A tryptophan on one of the target's strands, with a leucine two positions along, marks this site on an AraC family transcriptional regulator from Klebsiella. The site also takes in an open strand edge and a helix bearing arginines and aliphatic side chains. Nothing here rests on a binding measurement; every structure and effect was predicted.

Target sequence: MEQHAGDFSVTVRDVRQLTQTESDLLTLLWVLEGSVNLAVAEGASQPLAADGLAIVNRNRRWSLRSAGANAVMILTLSASWLARLDNAFFAVDYQITPRTRDADDGLRRLMRQLLVSGLVNHPGHYRLEANRWLSEIALLLATRFSQPIASTPRRDTEKMEPENSQRGGADRG

Starting minibinder, 67 residues: DEIEEFIIRINNFDRTTIEISRRILIKILKRFLKHDDTSDDEQDDRFKEKFKKIIDRIEKKEKKEKR

Predicted structure:
Amino acid sequence: MEQHAGDFSVTVRDVRQLTQTESDLLTLLWVLEGSVNLAVAEGASQPLAADGLAIVNRNRRWSLRSAGANAVMILTLSASWLARLDNAFFAVDYQITPRTRDADDGLRRLMRQLLVSGLVNHPGHYRLEANRWLSEIALLLATRFSQPIASTPRRDTEKMEPENSQRGGADRG
Amino acid sequence: DEIEEFIIRINNFDRTTIEISRRILIKILKRFLKHDDTSDDEQDDRFKEKFKKIIDRIEKKEKKEKR
């Protein structure tokens, strides 16, 4: 058994500026209040509005910043733990896209369960509950949020881009 | 009312850290309770109890600090 590094962490914070270096963690971000701007690796800064979700894959630098009050849930998942659950888990990337919209609420629901379970201060089966929710999150990611790593031609349907806001104003016309 | 950051760490295994004001946390928890997106099963009752316990704990800590 090699889950030495811990399985996960949950942080909820008001983010003014947060920069993270590359790490072996899969990171899920959920904007609970306010809004923030997310930049991943050398990509453009993209807004995450209230309730916005994002996934940052392993080994990417990323940053959040905001000018206003906010609250962001930051869930980090250990690569060693996830690979133990499914040794092919990291053969793909994971991403929130317009195509995942019908599953986004399911992911929020599981993340909420994990957060609330961690906040209850009484004896019980917390480790079992956390493992349940983490396993369900991992399964949902694998079945609904996976992105095949295509070597070249997949350029216009990935990651949340400004097109999402253009899409919101579809037709502009 | 004063807005203060505080950290809630439940235990070593869950590594849950809260670094937002108490007021914002209560707002978030009350929104979770009202949104009712799990109202169609027994999960809803467990949610409500967990939320109430958390709010009660926050209120007890607030009372100790105001003294």

In the starting model, the binder's second strand paired with the backbone of target Val10, Val12 and Asp14. Its first helix placed Phe32 against target Trp30, Leu32, Arg112 and Leu115, while its second helix covered target Val116, Leu119 and Val120. Each round edited the binder and compared the result with the baseline, the best design up to that point.

Round 1 made the strand edit p.Glu19Asp, which was predicted to bind about as tightly as the baseline. The shorter acid kept the backbone hydrogen bond to target Val12 but lost the one to target Asp14, along with its packing on target Arg13. Those contacts apparently mattered little, and Glu19 stayed.

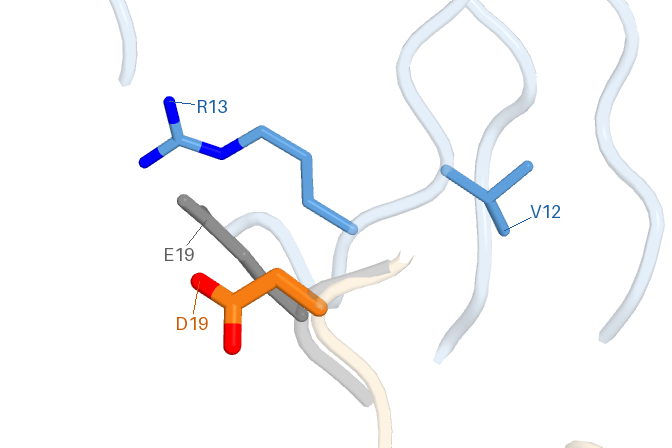
The edit p.Glu19Asp beside target Val12 and Arg13, with the old side chain gray, the new one orange and target residues blue. Dashes in these pictures mark polar contacts in a single prediction; some don't hold up in repeat predictions, and the text doesn't count them.

Round 2 combined p.Thr16Phe and p.Ile20Phe, and the design was predicted to bind more weakly. Thr16 had rested on target Val10, and Ile20 on target Val12, Arg13, Asp14 and Ala71. The variant could not be placed reliably. Aromatic rings may have been too bulky for the paired strand, though neither edit was tested alone, and both were dropped.

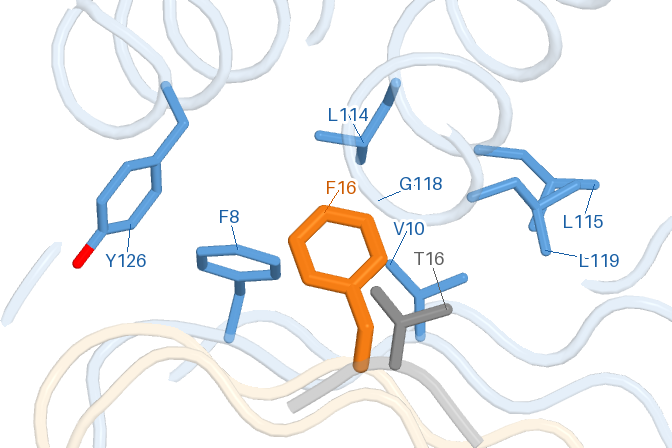
The edit p.Thr16Phe with target residues including Val10, Leu115 and Tyr126.

With p.Asp14Trp and p.Phe32Asp in round 3, the binder was predicted to bind far more weakly. Loop residue Asp14 had touched target Tyr126, and Phe32 had occupied the largely hydrophobic patch by target Trp30. No dependable complex emerged. Burying a carboxylate is costly, which made Asp32 a plausible cause, but the large tryptophan could also have contributed. The baseline stood.

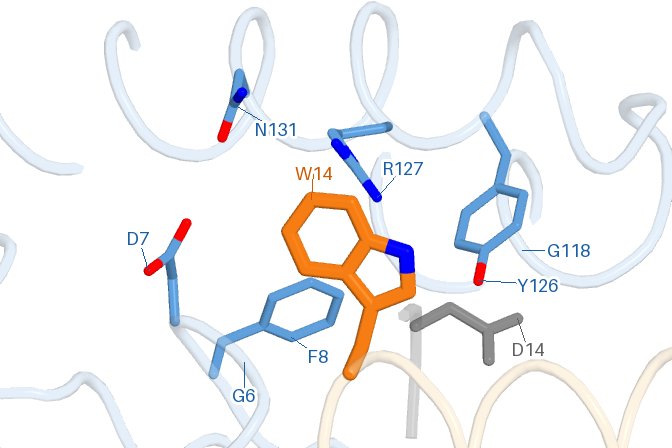
The edit p.Asp14Trp with target residues including Asp7, Phe8, Tyr126 and Arg127.

Round 4 introduced p.Phe13Leu and p.Thr38Ser, leaving predicted binding essentially unchanged. In the loop, Leu13 touched target Tyr126 where the phenylalanine had touched target Arg127. In the first helix, Ser38 lacked threonine's methyl group and lost the contact with target Arg109. Both positions seemed tolerant of smaller side chains, but neither edit was kept.

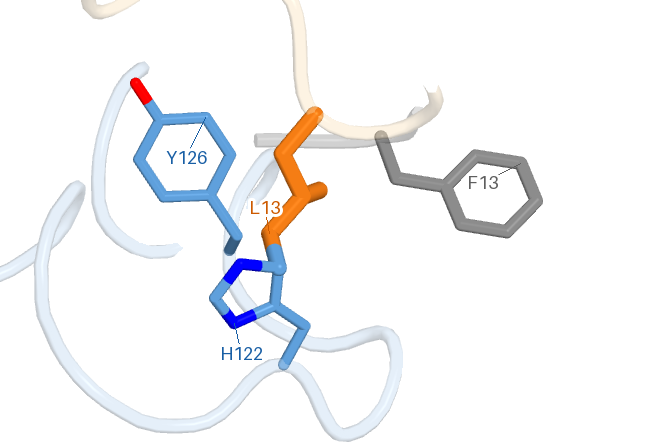
The edit p.Phe13Leu near target His122 and Tyr126, with the old binder laid onto the new pose.

In round 5, p.Arg57Thr was predicted to bind much like the baseline and was not adopted. Neither side chain at this position in the second helix made lasting contact with the target, which probably explains why removing the charge mattered so little.

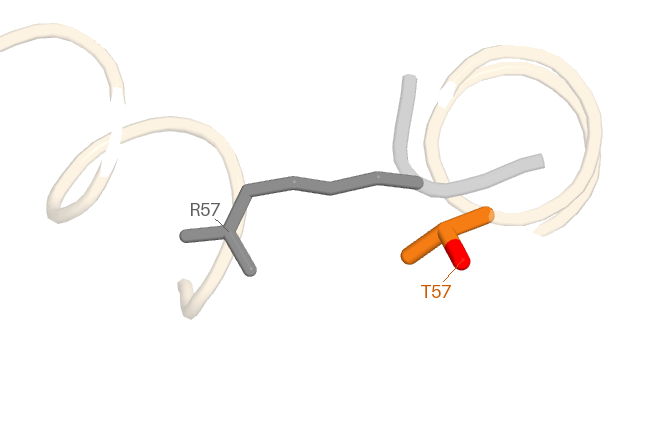
The edit p.Arg57Thr, with the old binder laid onto the new pose and no target residue close enough to draw.

The edit in round 6 was p.Thr17Leu, and it was predicted to bind more tightly. Leucine preserved the backbone hydrogen bonds to target Val10 and Val12 and added packing against target Thr11. Elsewhere, binder Glu19 gained a salt bridge to target Arg13. A larger nonpolar side chain probably covered the neighbouring strand better without disturbing the pairing. This design became the baseline.

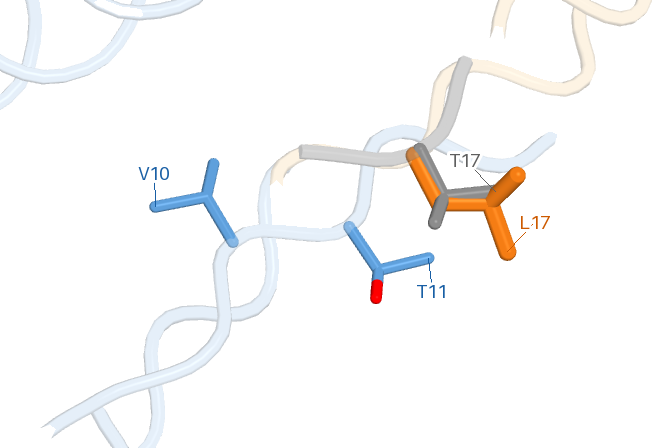
The edit p.Thr17Leu beside target Val10 and Thr11.

Round 7 paired p.Ile18Leu with p.Phe32Val, a design predicted to bind far more weakly, with no reliable placement on the target. Ile18 had packed between target Val12 and Leu119, and Phe32 against target Trp30 and its neighbours. Both replacements were hydrophobic, so shape probably mattered: valine fills less space than phenylalanine, and leucine branches differently from isoleucine. Their effects could not be separated, and both were discarded.

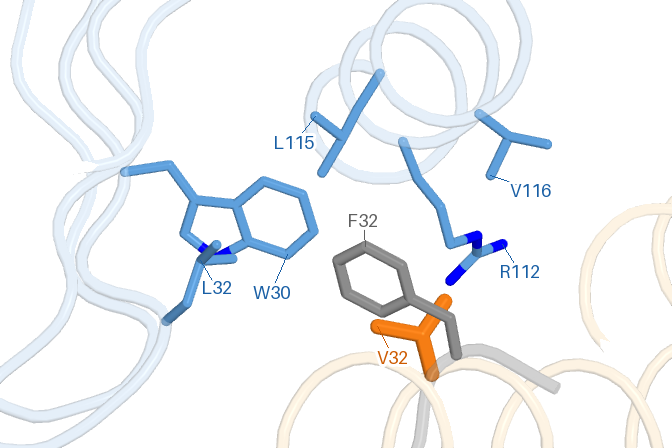
The edit p.Phe32Val with target Trp30, Leu32, Arg112, Leu115 and Val116.

Round 8 brought p.Thr16Ile and p.Asp36Leu, which together were predicted to bind more tightly. Threonine had touched only target Val10, whereas Ile16 also reached target Gly118 and Tyr126. In the first helix, Asp36 had made no lasting contact, and Leu36 brushed target Gln113 and Val116. Binder Ile18 also gained target Leu115. Better nonpolar coverage of the target helix may explain the gain, although neither edit could be credited alone. Both entered the baseline.

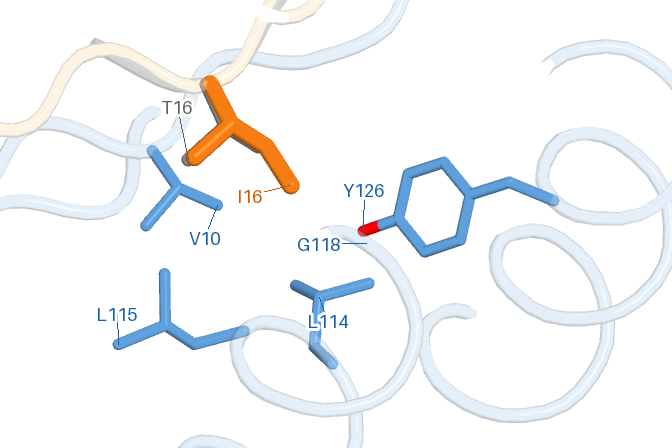
The edit p.Thr16Ile with target Val10, Leu114, Leu115, Gly118 and Tyr126.

After p.Phe32Arg and p.Phe47Lys in round 9, the design was predicted to bind far more weakly. Phe32 had contacted target Trp30, Leu32, Met73, Arg112 and Val116, while Phe47 in the second helix had covered target Val116, Ser117 and Val120. The variant found no convincing position and was set aside. Charges probably suited these nonpolar surfaces poorly, and Arg32 would also have faced the like charge of target Arg112.

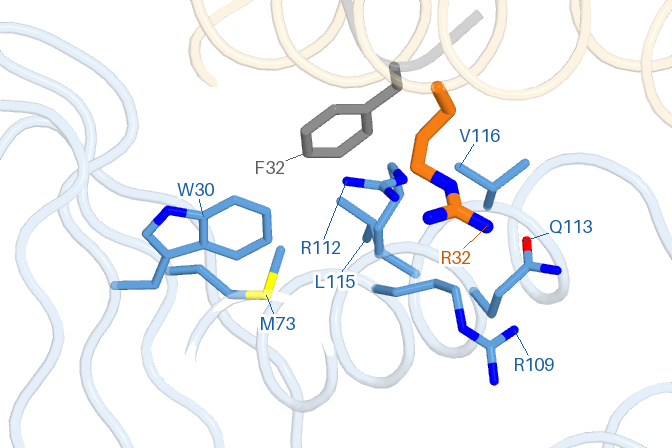
The edit p.Phe32Arg with target residues including Trp30, Met73 and Arg112, the variant laid onto the earlier design's pose.

Round 10 tried p.Phe13Arg with p.Leu17Pro; this binder was predicted to bind much more weakly and was not kept. Phe13, by then lying on target His4, Ala5 and Gly6, gave way to an arginine that only grazed target Arg127. Pro17 retained the backbone bond to target Val12 and formed one to target Thr11, but lost the bond to target Val10. Proline has no amide hydrogen to donate, so it probably impaired the strand pairing.

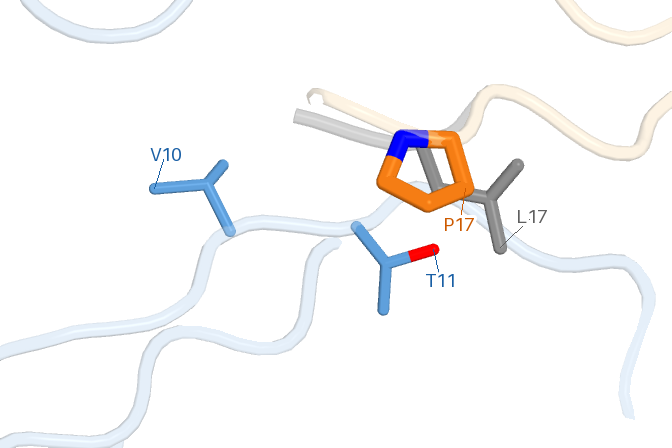
The edit p.Leu17Pro beside target Val10 and Thr11.

In round 11, p.Glu19Lys and p.His35Asp gave a design predicted to bind more tightly, and both were carried forward. Lys19 kept the backbone bond to target Val12, and Asp35 lay against target Arg112 as histidine had. The new salt bridges arose elsewhere: binder Asp41 paired with target Arg112, and binder Arg31 switched from target Glu33 to Asp51. Binder Leu36 also settled onto target Arg112. Extra negative charge near that arginine may have helped, but the two edits were not separated.

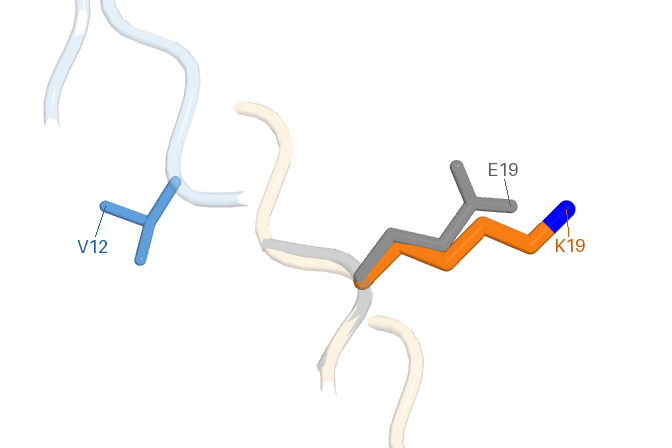
The edit p.Glu19Lys beside target Val12.

Round 12, with p.Ile26Leu and p.Phe51Leu, produced no real change in predicted binding. Position 26 stayed clear of the target. Phe51 in the second helix had packed on target Val116 and Val120, whereas leucine only skimmed Val120. New hydrogen bonds from binder Gln43 to target Arg132 and binder Asp44 to target Gln113 may have offset the loss. The baseline was retained.

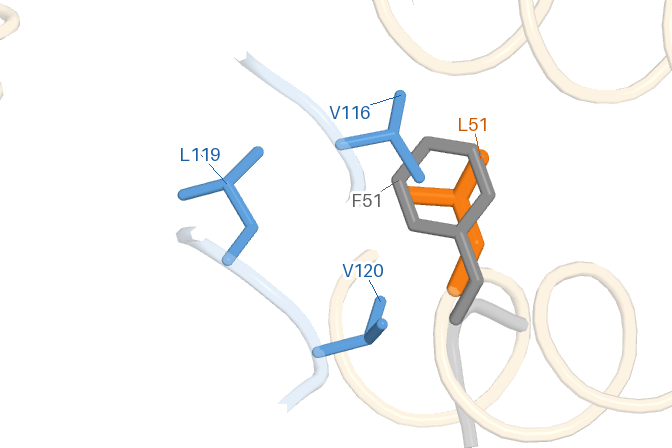
The edit p.Phe51Leu with target Val116, Leu119 and Val120.

Round 13 made p.Lys27Arg in the first helix, and it was predicted to bind about equally well. Arginine kept the salt bridge to target Glu33, though not lysine's packing against it. Either positive side chain seemed adequate, and Lys27 stayed.

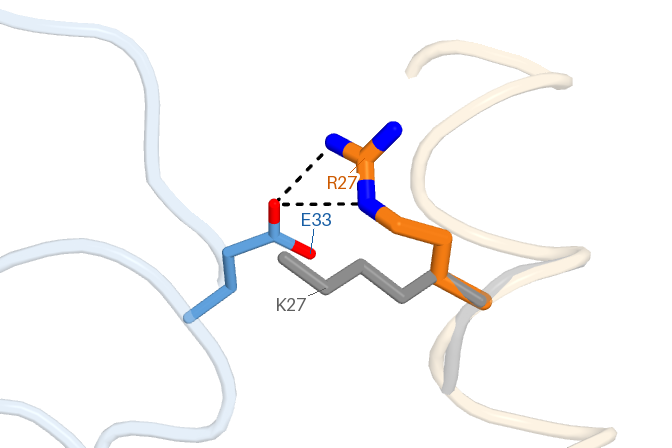
The edit p.Lys27Arg beside target Glu33.

The round 14 design, carrying p.Leu17Pro and p.Gln43Arg, was predicted to bind more weakly. Proline again lost the backbone bond to target Val10. Loop residue Gln43 had lightly touched target Gln113 and Trp133, while its replacement put a positive charge near target Arg132. Impaired pairing and repulsion could both have contributed, and neither edit was kept.

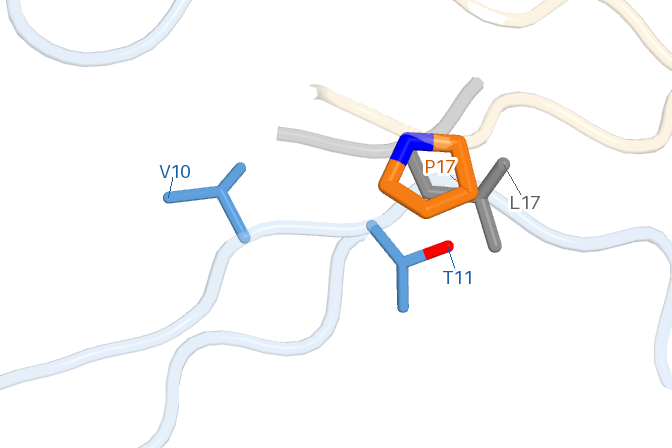
The edit p.Leu17Pro with target Val10 and Thr11.

Round 15 tested p.Ile28Met alone, which was predicted to bind more weakly. Both side chains packed on target Leu32, so the local contact did not explain the result. Farther along, binder Leu36 lost target Arg112, and binder Asp41 lost its salt bridge to target Arg109. The flexible, unbranched methionine may have seated the first helix differently. Ile28 remained.

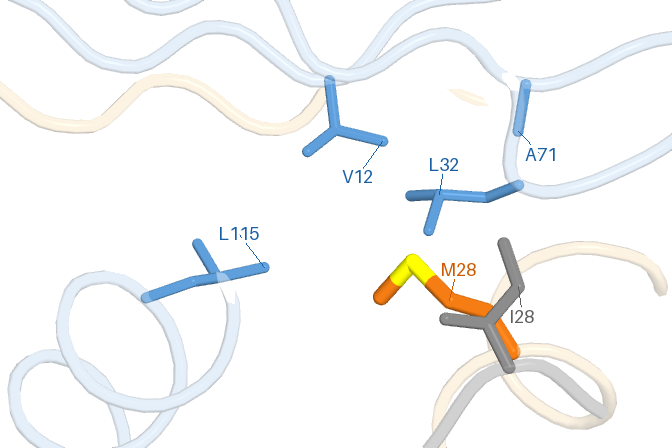
The edit p.Ile28Met with target Val12, Leu32, Ala71 and Leu115.

In round 16 came p.Ile8Glu and p.Ile24Thr, a pair predicted to bind more weakly and not retained. Ile8 in the first strand had packed on target Leu119 and His122, and glutamate held neither contact. Ile24 in the first helix had packed on target Glu33, whereas threonine only brushed target Glu33 and Ala71. Lost nonpolar surface at either position could have been responsible.

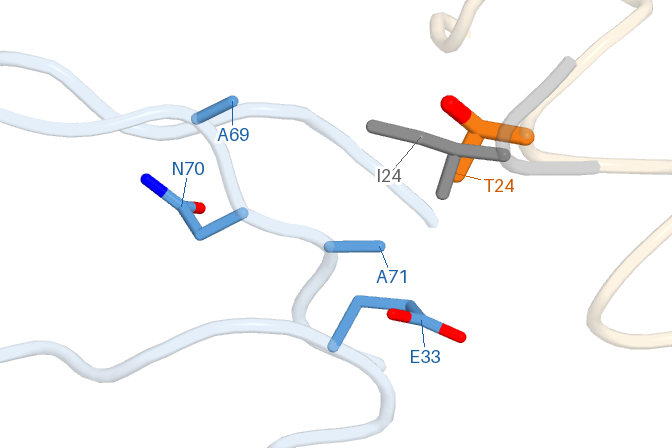
The edit p.Ile24Thr with target Glu33, Ala69, Asn70 and Ala71.

Round 17 joined p.Ile16Ala to p.Leu17Ile, and the design was predicted to bind about as tightly as the baseline, which stood. Ala16 kept target Tyr126 but gave up target Val10 and Leu115. Ile17 reproduced leucine's backbone bonds and its packing on target Thr11. A large side chain at position 16 therefore seemed dispensable, unless the strand-favoring Ile17 compensated for it.

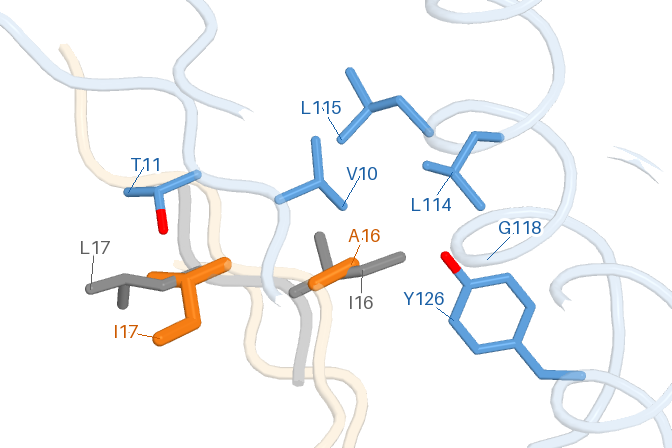
The edits p.Ile16Ala and p.Leu17Ile with target residues including Val10, Thr11, Leu115 and Tyr126.

Round 18 applied p.Ile10Leu and p.Leu29His, and the result was predicted to bind far more weakly. Loop residue 10 kept target Tyr126 but traded target Arg127 for Phe8. Position 29 in the first helix only grazed target Leu119 with either side chain. Elsewhere, binder Phe32 lost target Val116, Leu36 lost target Arg112, and Asp41 lost its packing on target Arg109. The polar histidine may have unsettled that helix, but the contacts did not fully explain so large a drop.

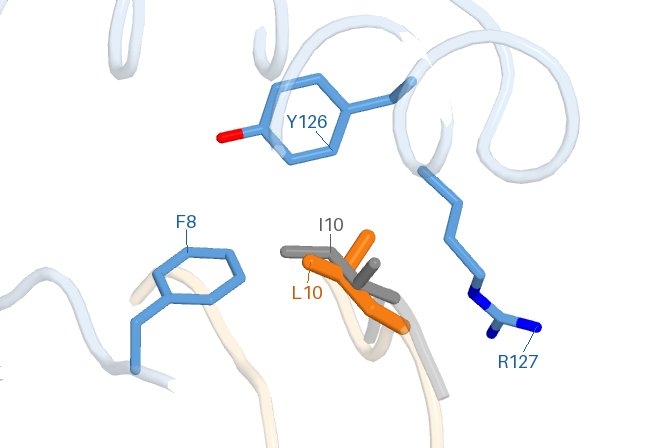
The edit p.Ile10Leu with target Phe8, Tyr126 and Arg127.

The best design overall was that of round 11, carrying p.Thr16Ile, p.Thr17Leu, p.Glu19Lys, p.His35Asp and p.Asp36Leu. It was predicted to bind far more tightly than the starting binder, with a confidently modelled interface.

Final sequence: DEIEEFIIRINNFDRILIKISRRILIKILKRFLKDLDTSDDEQDDRFKEKFKKIIDRIEKKEKKEKR

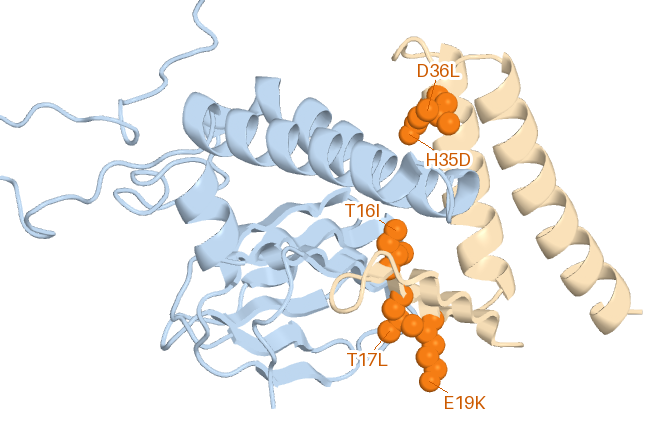
The whole final complex, with the target pale blue, the binder pale orange and side chains that differ from the start as orange spheres.

Against this target, the predictions favored a binder strand with intact backbone bonds to target Val10 and Val12. Leucine or isoleucine suited binder position 17, over target Thr11, while both proline designs fared worse. The best design kept isoleucines at 16, 18 and 20, although alanine was tolerated at 16 alongside Ile17 and paired phenylalanines at 16 and 20 were disfavored.

The predictions also favored hydrophobic coverage of the patch around target Trp30 and Leu32 and of the helix bearing target Val116, Leu119 and Val120. Binder Phe32 appeared central: every design replacing it with a small or charged residue fared far worse, though each carried a second edit. Isoleucine was preferred to methionine at 28. Designs that gave up binder Ile8, Ile10, Ile24, Leu29 or Phe47 also lost ground, always in paired edits.

Around this core, the favored design matched charges, with binder Lys27 facing target Glu33, Arg31 facing target Asp51, and Asp35 and Asp41 near the target's helical arginines. The changes to avoid, according to the predictions, were proline in the pairing strand and charged side chains on the hydrophobic patches, and possibly positive charge beside the target's arginines.